# Side-chain replacements in a minibinder against a FAS1-like dehydratase domain

The target is a FAS1-like dehydratase domain-containing protein from Chloroflexota.

Target sequence: MSMTAGETVPQAALDMIGKDLVPPMTFEVEKGAIRRLAEAIEDLNPLYLDPDYARKSKHGTIIAPLLMVTTLGAPELQAALMTKIPVGPKKNGIVRGFEVEFFRPLKAGDVVTVSCKVEKIEGKESKLGFMVNITTVRTFTNQKGELIARETMAAARW

Starting binder: MRLSVEFELDEDDGAFIVRLRKDGREFEFVFDLDNGEVKVYYENGDVDDEVRREIIQAFRVFAYFMGPREEMFLAMRLVKKFFDDDDDFFDFDD

This is the structural model for those sequences.
């Protein structure tokens, strides 16, 4: 138990609200990556694996499993959440969850630009001590400028 | 379509809690890591085959995304055990 009466979120952390947590990044979506994910999650849907089947579908090509889009740039985001927000001498961190709104399927051959902004930083007293809760918003945009998905992620440091 | 997943590790009770919400329906899985049991709570109605597949897919994708965390590995094994009577829930060996 930590008694942290009077502790607040450092101003340097609050100054990050509205700013990029990581620089925008670009990823090409390859059929091999789609196949590897489909196999790893054991979802062998022919929309992911069979080009002829996918070509005949309403999508016209191979698509990815729904949540693949969130894997794009995820290691960079996790590293940044642990190292780039000046929350003081806190050694712990956890992802508390995420919410994804999907607008378009992710397709083989897409070139996806991922941006990530800090949406909110809030402090809260807890049984684990003073916690800094961080909300980020990532957007995933294809090569035509169309929105594929938007992800809101919640993390905590303490 | 909206999909949300929330995670909670209750270290005092040895429980790992996953709350999945899809299109307004909420499911809560409580994994008792000490006793190897799973309790499933959900709002109104039965878990039909479509929802069951989405739950399984969400856990599979999450495990892939989060990497080899011991709590998540154990939770995946317990989810498999919970759905052992269902042919759609196989092969979470790690």
């Amino acid at each position: 138990m930590s008694m942290t009466a009077g502790e607040t979120v450092p101003q340097a952390a609050l100054d990050m609200i509205g700013k990029d947590l990581v620089p925008p990044m670009t990823f090409e979506v390859e059929k091999g990556a789609i196949r590897r994910l489909a196999e790893a999650i054991e979802d062998l849907n022919p929309l992911y694996l069979d080009p002829d089947y996918a070509r005949k579908s309403k999508h016209g090509t191979i698509i990815a499993p729904l949540l693949m889009v969130t894997t794009l740039g995820a290691p960079e985001l996790q590293a940044a959440l642990m190292t780039k927000i000046p929350v003081g001498p806190k050694k712990n961190g956890i992802v508390r969850g995420f919410e994804v709104e999907f607008f378009r399927p992710l397709k083989a051959g897409d070139v996806v630009t991922v941006s990530c902004k800090v949406e909110k930083i809030e402090g809260k007293e807890s049984k684990l001590g003073f916690m800094v809760n961080i909300t980020t918003v990532r957007t995933f945009t294809n090569q035509k400028g169309e929105l594929i998905a938007r992800e809101t992620m919640a993390a905590a440091r303490w | 379509m909206r999909l949300s997943v929330e995670f909670e590790l209750d270290e005092d009770d040895g429980a790992f809690i996953v709350r999945l919400r899809k299109d307004g329906r909420e499911f809560e899985f409580v994994f008792d890591l000490d006793n190897g049991e799973v309790k499933v709570y959900y709002e109104n109605g039965d878990v039909d085959d479509e929802v069951r597949r989405e739950i399984i897919q969400a856990f599979r994708v999450f495990a892939y995304f989060m990497g080899p965390r011991e709590e998540m590995f154990l939770a995946m094994r317990l989810v498999k055990k919970f759905f052992d009577d269902d042919d759609d829930f196989f092969d979470f060996d790690d």

All structures and binding outcomes here are computed predictions, and none has been tested experimentally.

## The first strand and first helix

Trial 1 makes the replacement M1N. Predicted affinity class: unaltered. At the start of the binder's first strand, methionine packs against target L66 and F102 and forms a main-chain hydrogen bond with F102. Asparagine gives up the packing but keeps the bond, suggesting that the backbone matters more here than the side chain. The starting design remains the running best.

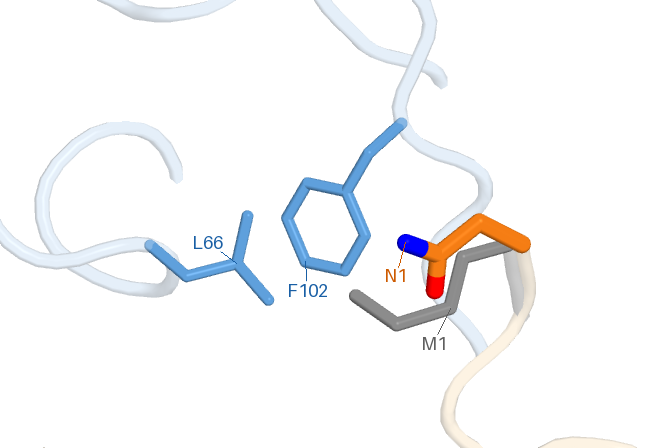
M1N beside target L66 and F102, with the old side chain in gray, the new one in orange and target residues in blue. These views use one predicted model apiece and draw its polar contacts as dashes; the text counts only contacts that most of the models share.

In trial 2, the R2I/V61Q variant's predicted affinity for the target increases. Binder R2 forms a salt bridge with target E101, whereas isoleucine lies against both E99 and E101. Its branched side chain suits a β-strand, which may offset the lost charge pair. In the first helix, V61 packs on target L67, while Q61 only grazes target A40. The binder also adopts a different pose, so neither replacement can be credited alone. Both enter the running best.

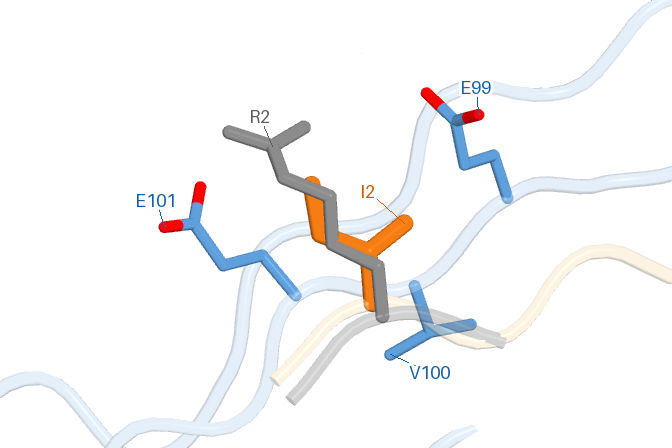
R2I with target E99, V100 and E101.

## The central and C-terminal loops

Trial 3 introduces M66Q/F90D, which is predicted to favor binding. Binder position 66, in the loop between the helices, has no persistent target contact as either residue. In the C-terminal loop, F90 rests on target I63, whereas D90 makes a backbone hydrogen bond to target K58. Binder F89 gains a similar bond to K58, and binder D94 gains a hydrogen bond to target H59. A polar residue at 90 may help this tail settle against the target loop, although the replacements are not tested separately. Both are carried forward.

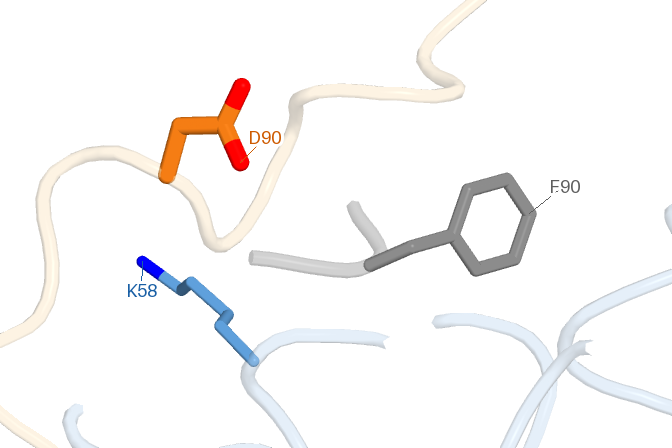
F90D near target K58, with the old binder laid onto the new pose.

## The strand pairing and the first helix

Once L3I is in the sequence, in trial 4, affinity is expected to be higher. Both leucine and isoleucine pack on target L67 and pair through the backbone with target V100, but isoleucine also reaches F102. Binder M1 gives up its packing on F102, and binder D88 gains contact with target L66. The β-branched side chain plausibly fits this hydrophobic patch better while supporting the extended strand. L3I joins the running best.

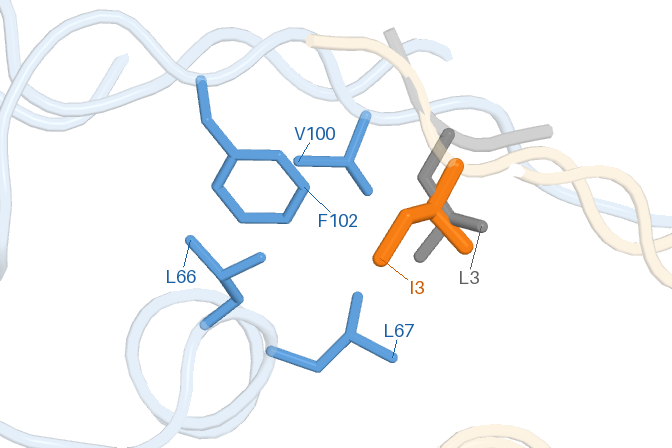
L3I among target L66, L67, V100 and F102.

Trial 5 combines M1N/R53H. Predicted affinity class: unaltered. Binder N1 keeps the main-chain bond to target F102 and packs on that residue, where methionine packs on target L66. Position 53, in the first helix, has no lasting target contact before or after. Elsewhere, binder F65 gains packing on target Q78 and M82, while the salt bridges from binder R77 and K80 to target E42 and D43 disappear. These changes may offset each other, and neither replacement is kept.

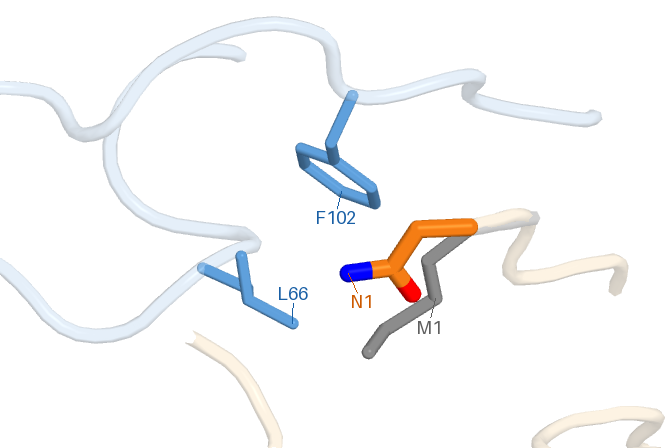
M1N with target L66 and F102.

In trial 6, the Q61A variant's modelled affinity decreases. Neither glutamine nor alanine at this first-helix position holds a contact with the target. Binder R77 loses its packing on target E42, and binder D94 loses its packing on target P105, but the local contacts do not explain why. The running best retains Q61.

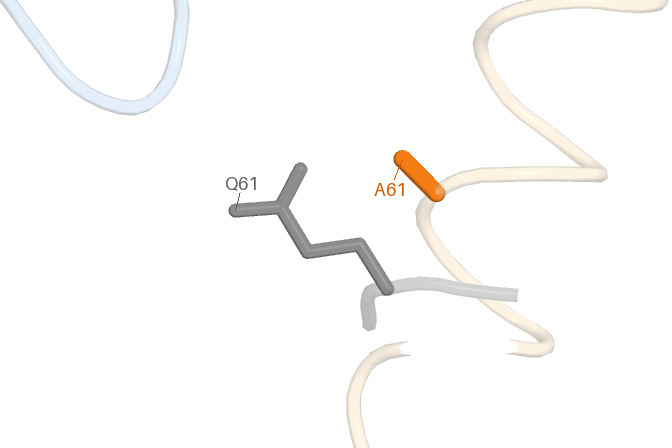
Q61A, with no target residue close enough to be drawn.

## The second helix and the neighboring strand

Trial 7 brings in R53H/F65K/E71A, a combination predicted to favor binding. Binder position 53 stays off the target, and position 65 goes from no stable contact to a faint one with target Q78. In the second helix, E71 only brushes target V95, whereas A71 packs on V95 and F98. Removing a carboxylate beside these nonpolar residues could let the helix sit more snugly, though that effect is not isolated.

The surrounding contacts also rearrange. Binder Q66 gains target I94, binder P68 gains target L77, and binder F73 moves from target L37 to I41, while binder F7 and R77 lose packing on target F98 and E42, respectively. All three replacements are carried forward.

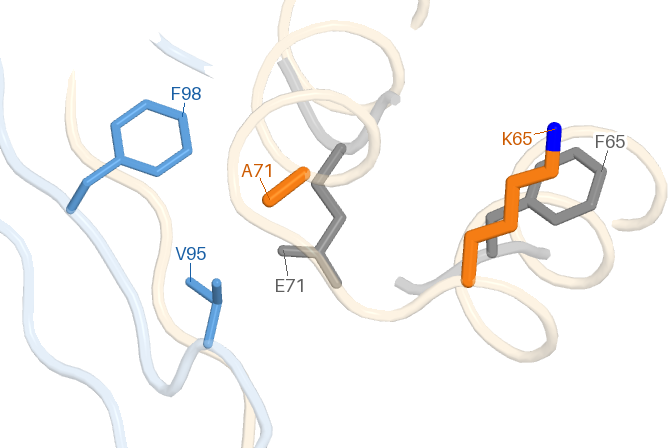
E71A and F65K, shown with target V95 and F98.

With F7Y/Q61A in the sequence, in trial 8, affinity is expected to be essentially unchanged. On the first strand, tyrosine preserves phenylalanine's packing across target V95, R96 and G97 and its main-chain bond to R96, and it adds contact with F98. Binder position 61 remains out of contact. Either aromatic ring appears to fit at position 7, although the paired replacements could mask each other's effects. Neither is adopted.

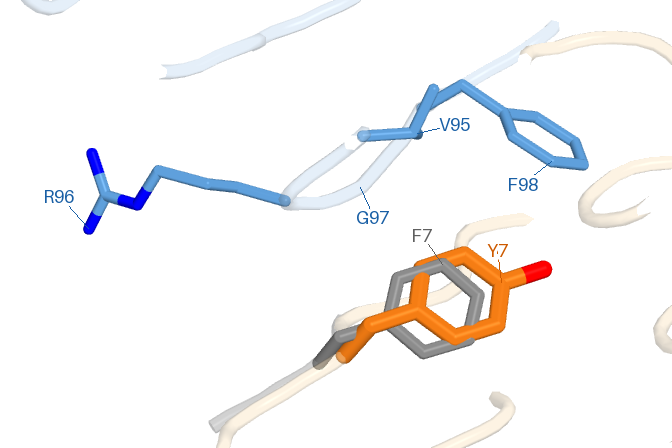
F7Y over target V95, R96, G97 and F98.

Trial 9 tests F7N/E11L/D94N. Predicted affinity class: severely compromised. Binder N7 makes only glancing contact with target V95, R96 and G97, and the main-chain bond to R96 is gone. In the following loop, L11 loses glutamate's marginal contact with target K127 and L128. At the C terminus, N94 retains none of aspartate's interactions: the salt bridge with target K107, the hydrogen bond to H59, and the packing on H59 and P105.

The pose shifts, and binder M1, I3 and V5 lose packing on target L66, L67 and F98, respectively. Removing an aromatic anchor and a terminal charge pair together probably loosens separate parts of the interface, but their shares cannot be assigned. The variant is discarded.

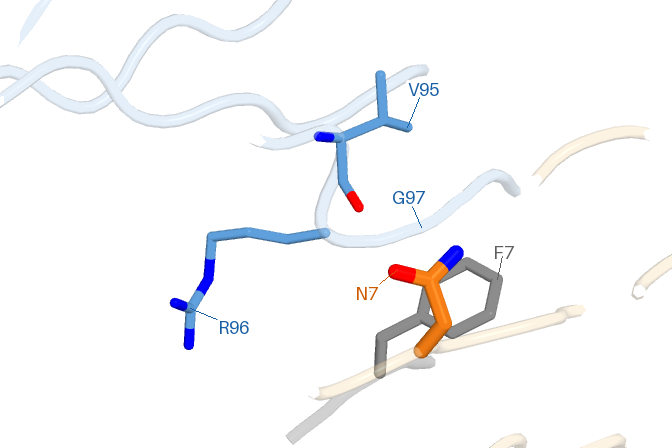
F7N beside target V95, R96 and G97.

## The entry to the second helix and the tail

In trial 10, the P68D/F89Y variant's predicted affinity decreases. At the start of the binder's second helix, P68 packs on target L77, Q78, V95 and M153. Aspartate keeps only Q78 and V95, placing a charge in largely nonpolar surroundings, and binder A71 also loses target V95. In the tail, Y89 keeps the backbone bond to target K58 and the packing on L66 and P105, but trades Y48, H59 and I63 for F102 and R104. Either change could contribute to the decline, and neither is kept.

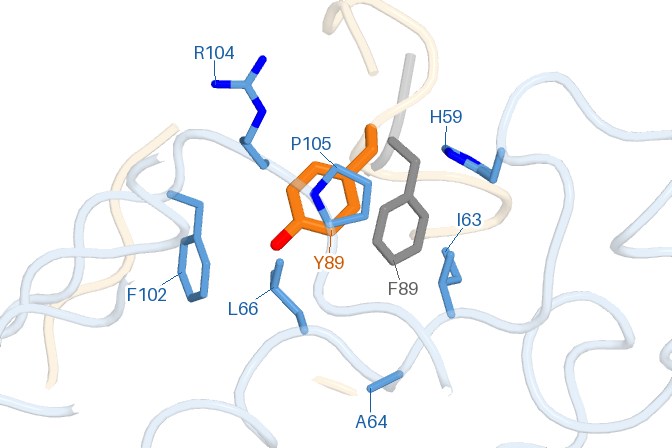
F89Y among target H59, I63, L66, F102, R104 and P105.

Trial 11 pairs Q61A/G67A, which is predicted to favor binding. Binder position 61 again makes no sustained contact. In the central loop, G67 only skims target Q78 and V95, while the methyl group of A67 packs on Q78. Alanine may also restrain the loop just before the helix. Since Q61A alone lowers predicted affinity on an earlier background, G67A is the likelier source of the gain, though it is never tried alone. Both enter the running best.

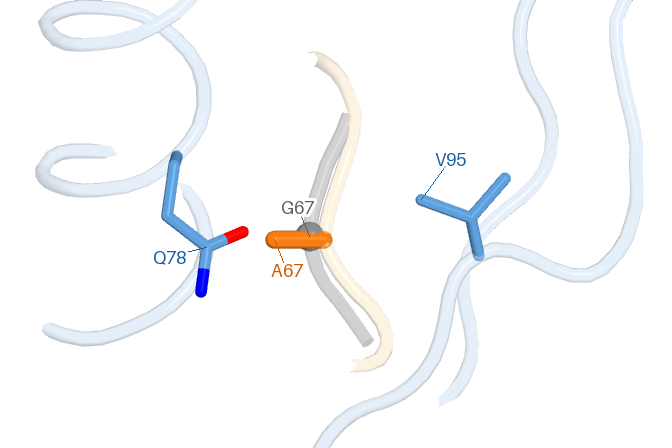
G67A next to target Q78 and V95.

## The acidic loop residues

Once D88S/D90E is in the sequence, in trial 12, affinity is expected to be lower. Binder D88 packs on target L66, which the smaller serine scarcely reaches. E90 preserves aspartate's backbone bond to target K58, but neighboring binder F89 loses its own. The salt bridge between binder K81 and target E42 also disappears, as does the packing of binder F16 on target I94. The tail seems sensitive even to modest changes, and the running best stands.

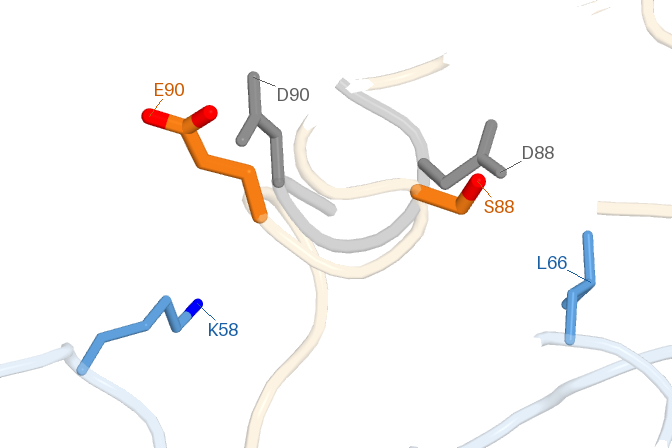
D90E and D88S with target K58 and L66.

Trial 13 introduces E11S/D88A. Predicted affinity class: compromised. Binder E11 lies against target L128, a contact that serine does not sustain, and A88 has little of aspartate's contact with target L66. The tail rearranges: binder D86 gains a backbone bond to target N45 and binder D87 packs on target L47, while binder F89 leaves target Y48 and binder K81 loses its salt bridge to target E42. Both variants that shorten residue 88 fare worse, hinting that its reach matters, but each carries a second replacement. This pair is not retained.

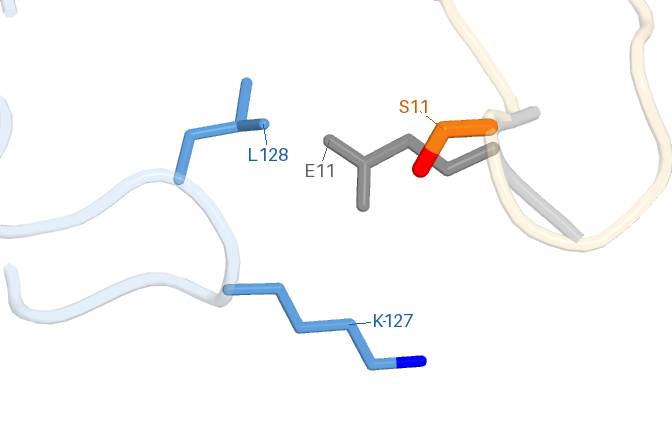
E11S near target K127 and L128.

## The central loop and the tail's aromatic residues

In trial 14, the Q66I variant's computed affinity increases. Binder Q66 packs on target I94 and pairs through its backbone with V95. Isoleucine instead makes a backbone hydrogen bond to target Q78 and packs against L81, G93, I94 and R157. Binder L9 gains target I94 and W158, and binder D12 gains packing on target K127, while binder F16 and A67 lose their packing on target I94 and Q78, respectively. A branched hydrocarbon probably suits this partly hydrophobic site better than an amide. Q66I is carried forward.

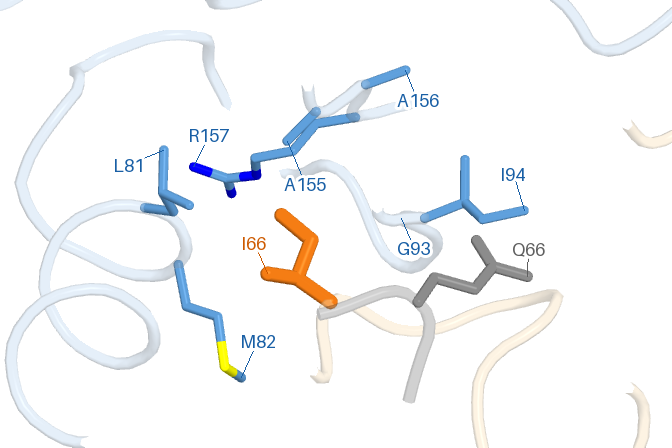
Q66I among target L81, G93, I94 and R157, with the old binder laid onto the new pose.

Trial 15 makes F89Y/F92V, which is predicted to have a neutral influence on binding. Binder Y89 again exchanges target Y48, H59 and I63 for F102 and R104. Binder V92 keeps the backbone bond to target K58 but loses phenylalanine's packing on L66, F102, F103, R104 and P105. Tyrosine thus covers part of the surface that F92 vacates, which may compensate. The running best is unchanged.

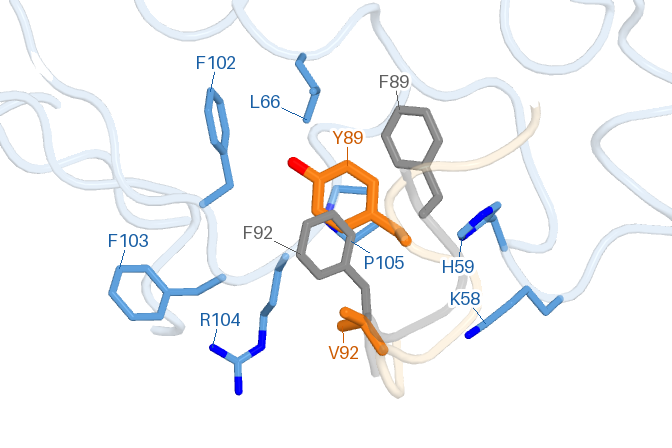
F89Y and F92V with target K58, H59, L66, F102, R104 and P105.

## The overall best design and the target's preferences

The overall best is the design from trial 14, which differs from the start by R2I/L3I/R53H/V61A/F65K/M66I/G67A/E71A/F90D. Its interface is modelled with confidence, and it is predicted to bind far better than the starting design.

Final binder: MIISVEFELDEDDGAFIVRLRKDGREFEFVFDLDNGEVKVYYENGDVDDEVRHEIIQAFRAFAYKIAPREAMFLAMRLVKKFFDDDDDFDDFDD

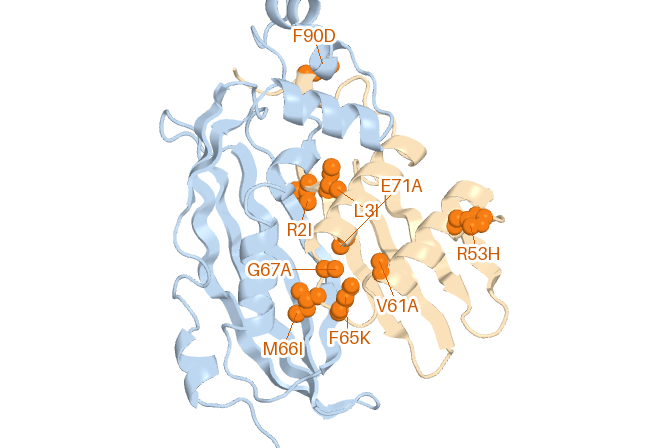
The whole final complex, with the target in pale blue, the binder in pale orange and side chains that differ from the start as orange spheres.

The predictions favor a binder strand that pairs with the backbone of target R96, F98, V100 and F102. It carries isoleucine at binder positions 2 and 3 and an aromatic ring at 7, while position 1 tolerates a polar side chain. Just beyond it, binder L9 covers target I94 and W158, E11 rests on target L128, and D12 forms a salt bridge with target K127.

In the central loop and second helix, the models favor nonpolar side chains: isoleucine at binder position 66 against target L81 and I94, alanine at 67, proline at 68, and alanine at 71 beside target V95. Binder M72, F73 and M76 extend this hydrophobic surface across target A74, F98, L37, I41 and L67. In the tail, the favored arrangement has backbone bonds to target K58, aromatic cover over target L66 and P105 from binder positions 89 and 92, and aspartates at 88, 90 and 94, the last pairing with target K107.

The changes to avoid, on these predictions, are a small polar residue at binder position 7, a charge at 68, a shorter side chain at 88 and loss of the negative charge at 94. Each appears only alongside other replacements, so these cautions are less certain than the predicted gains from isoleucine at positions 3 and 66.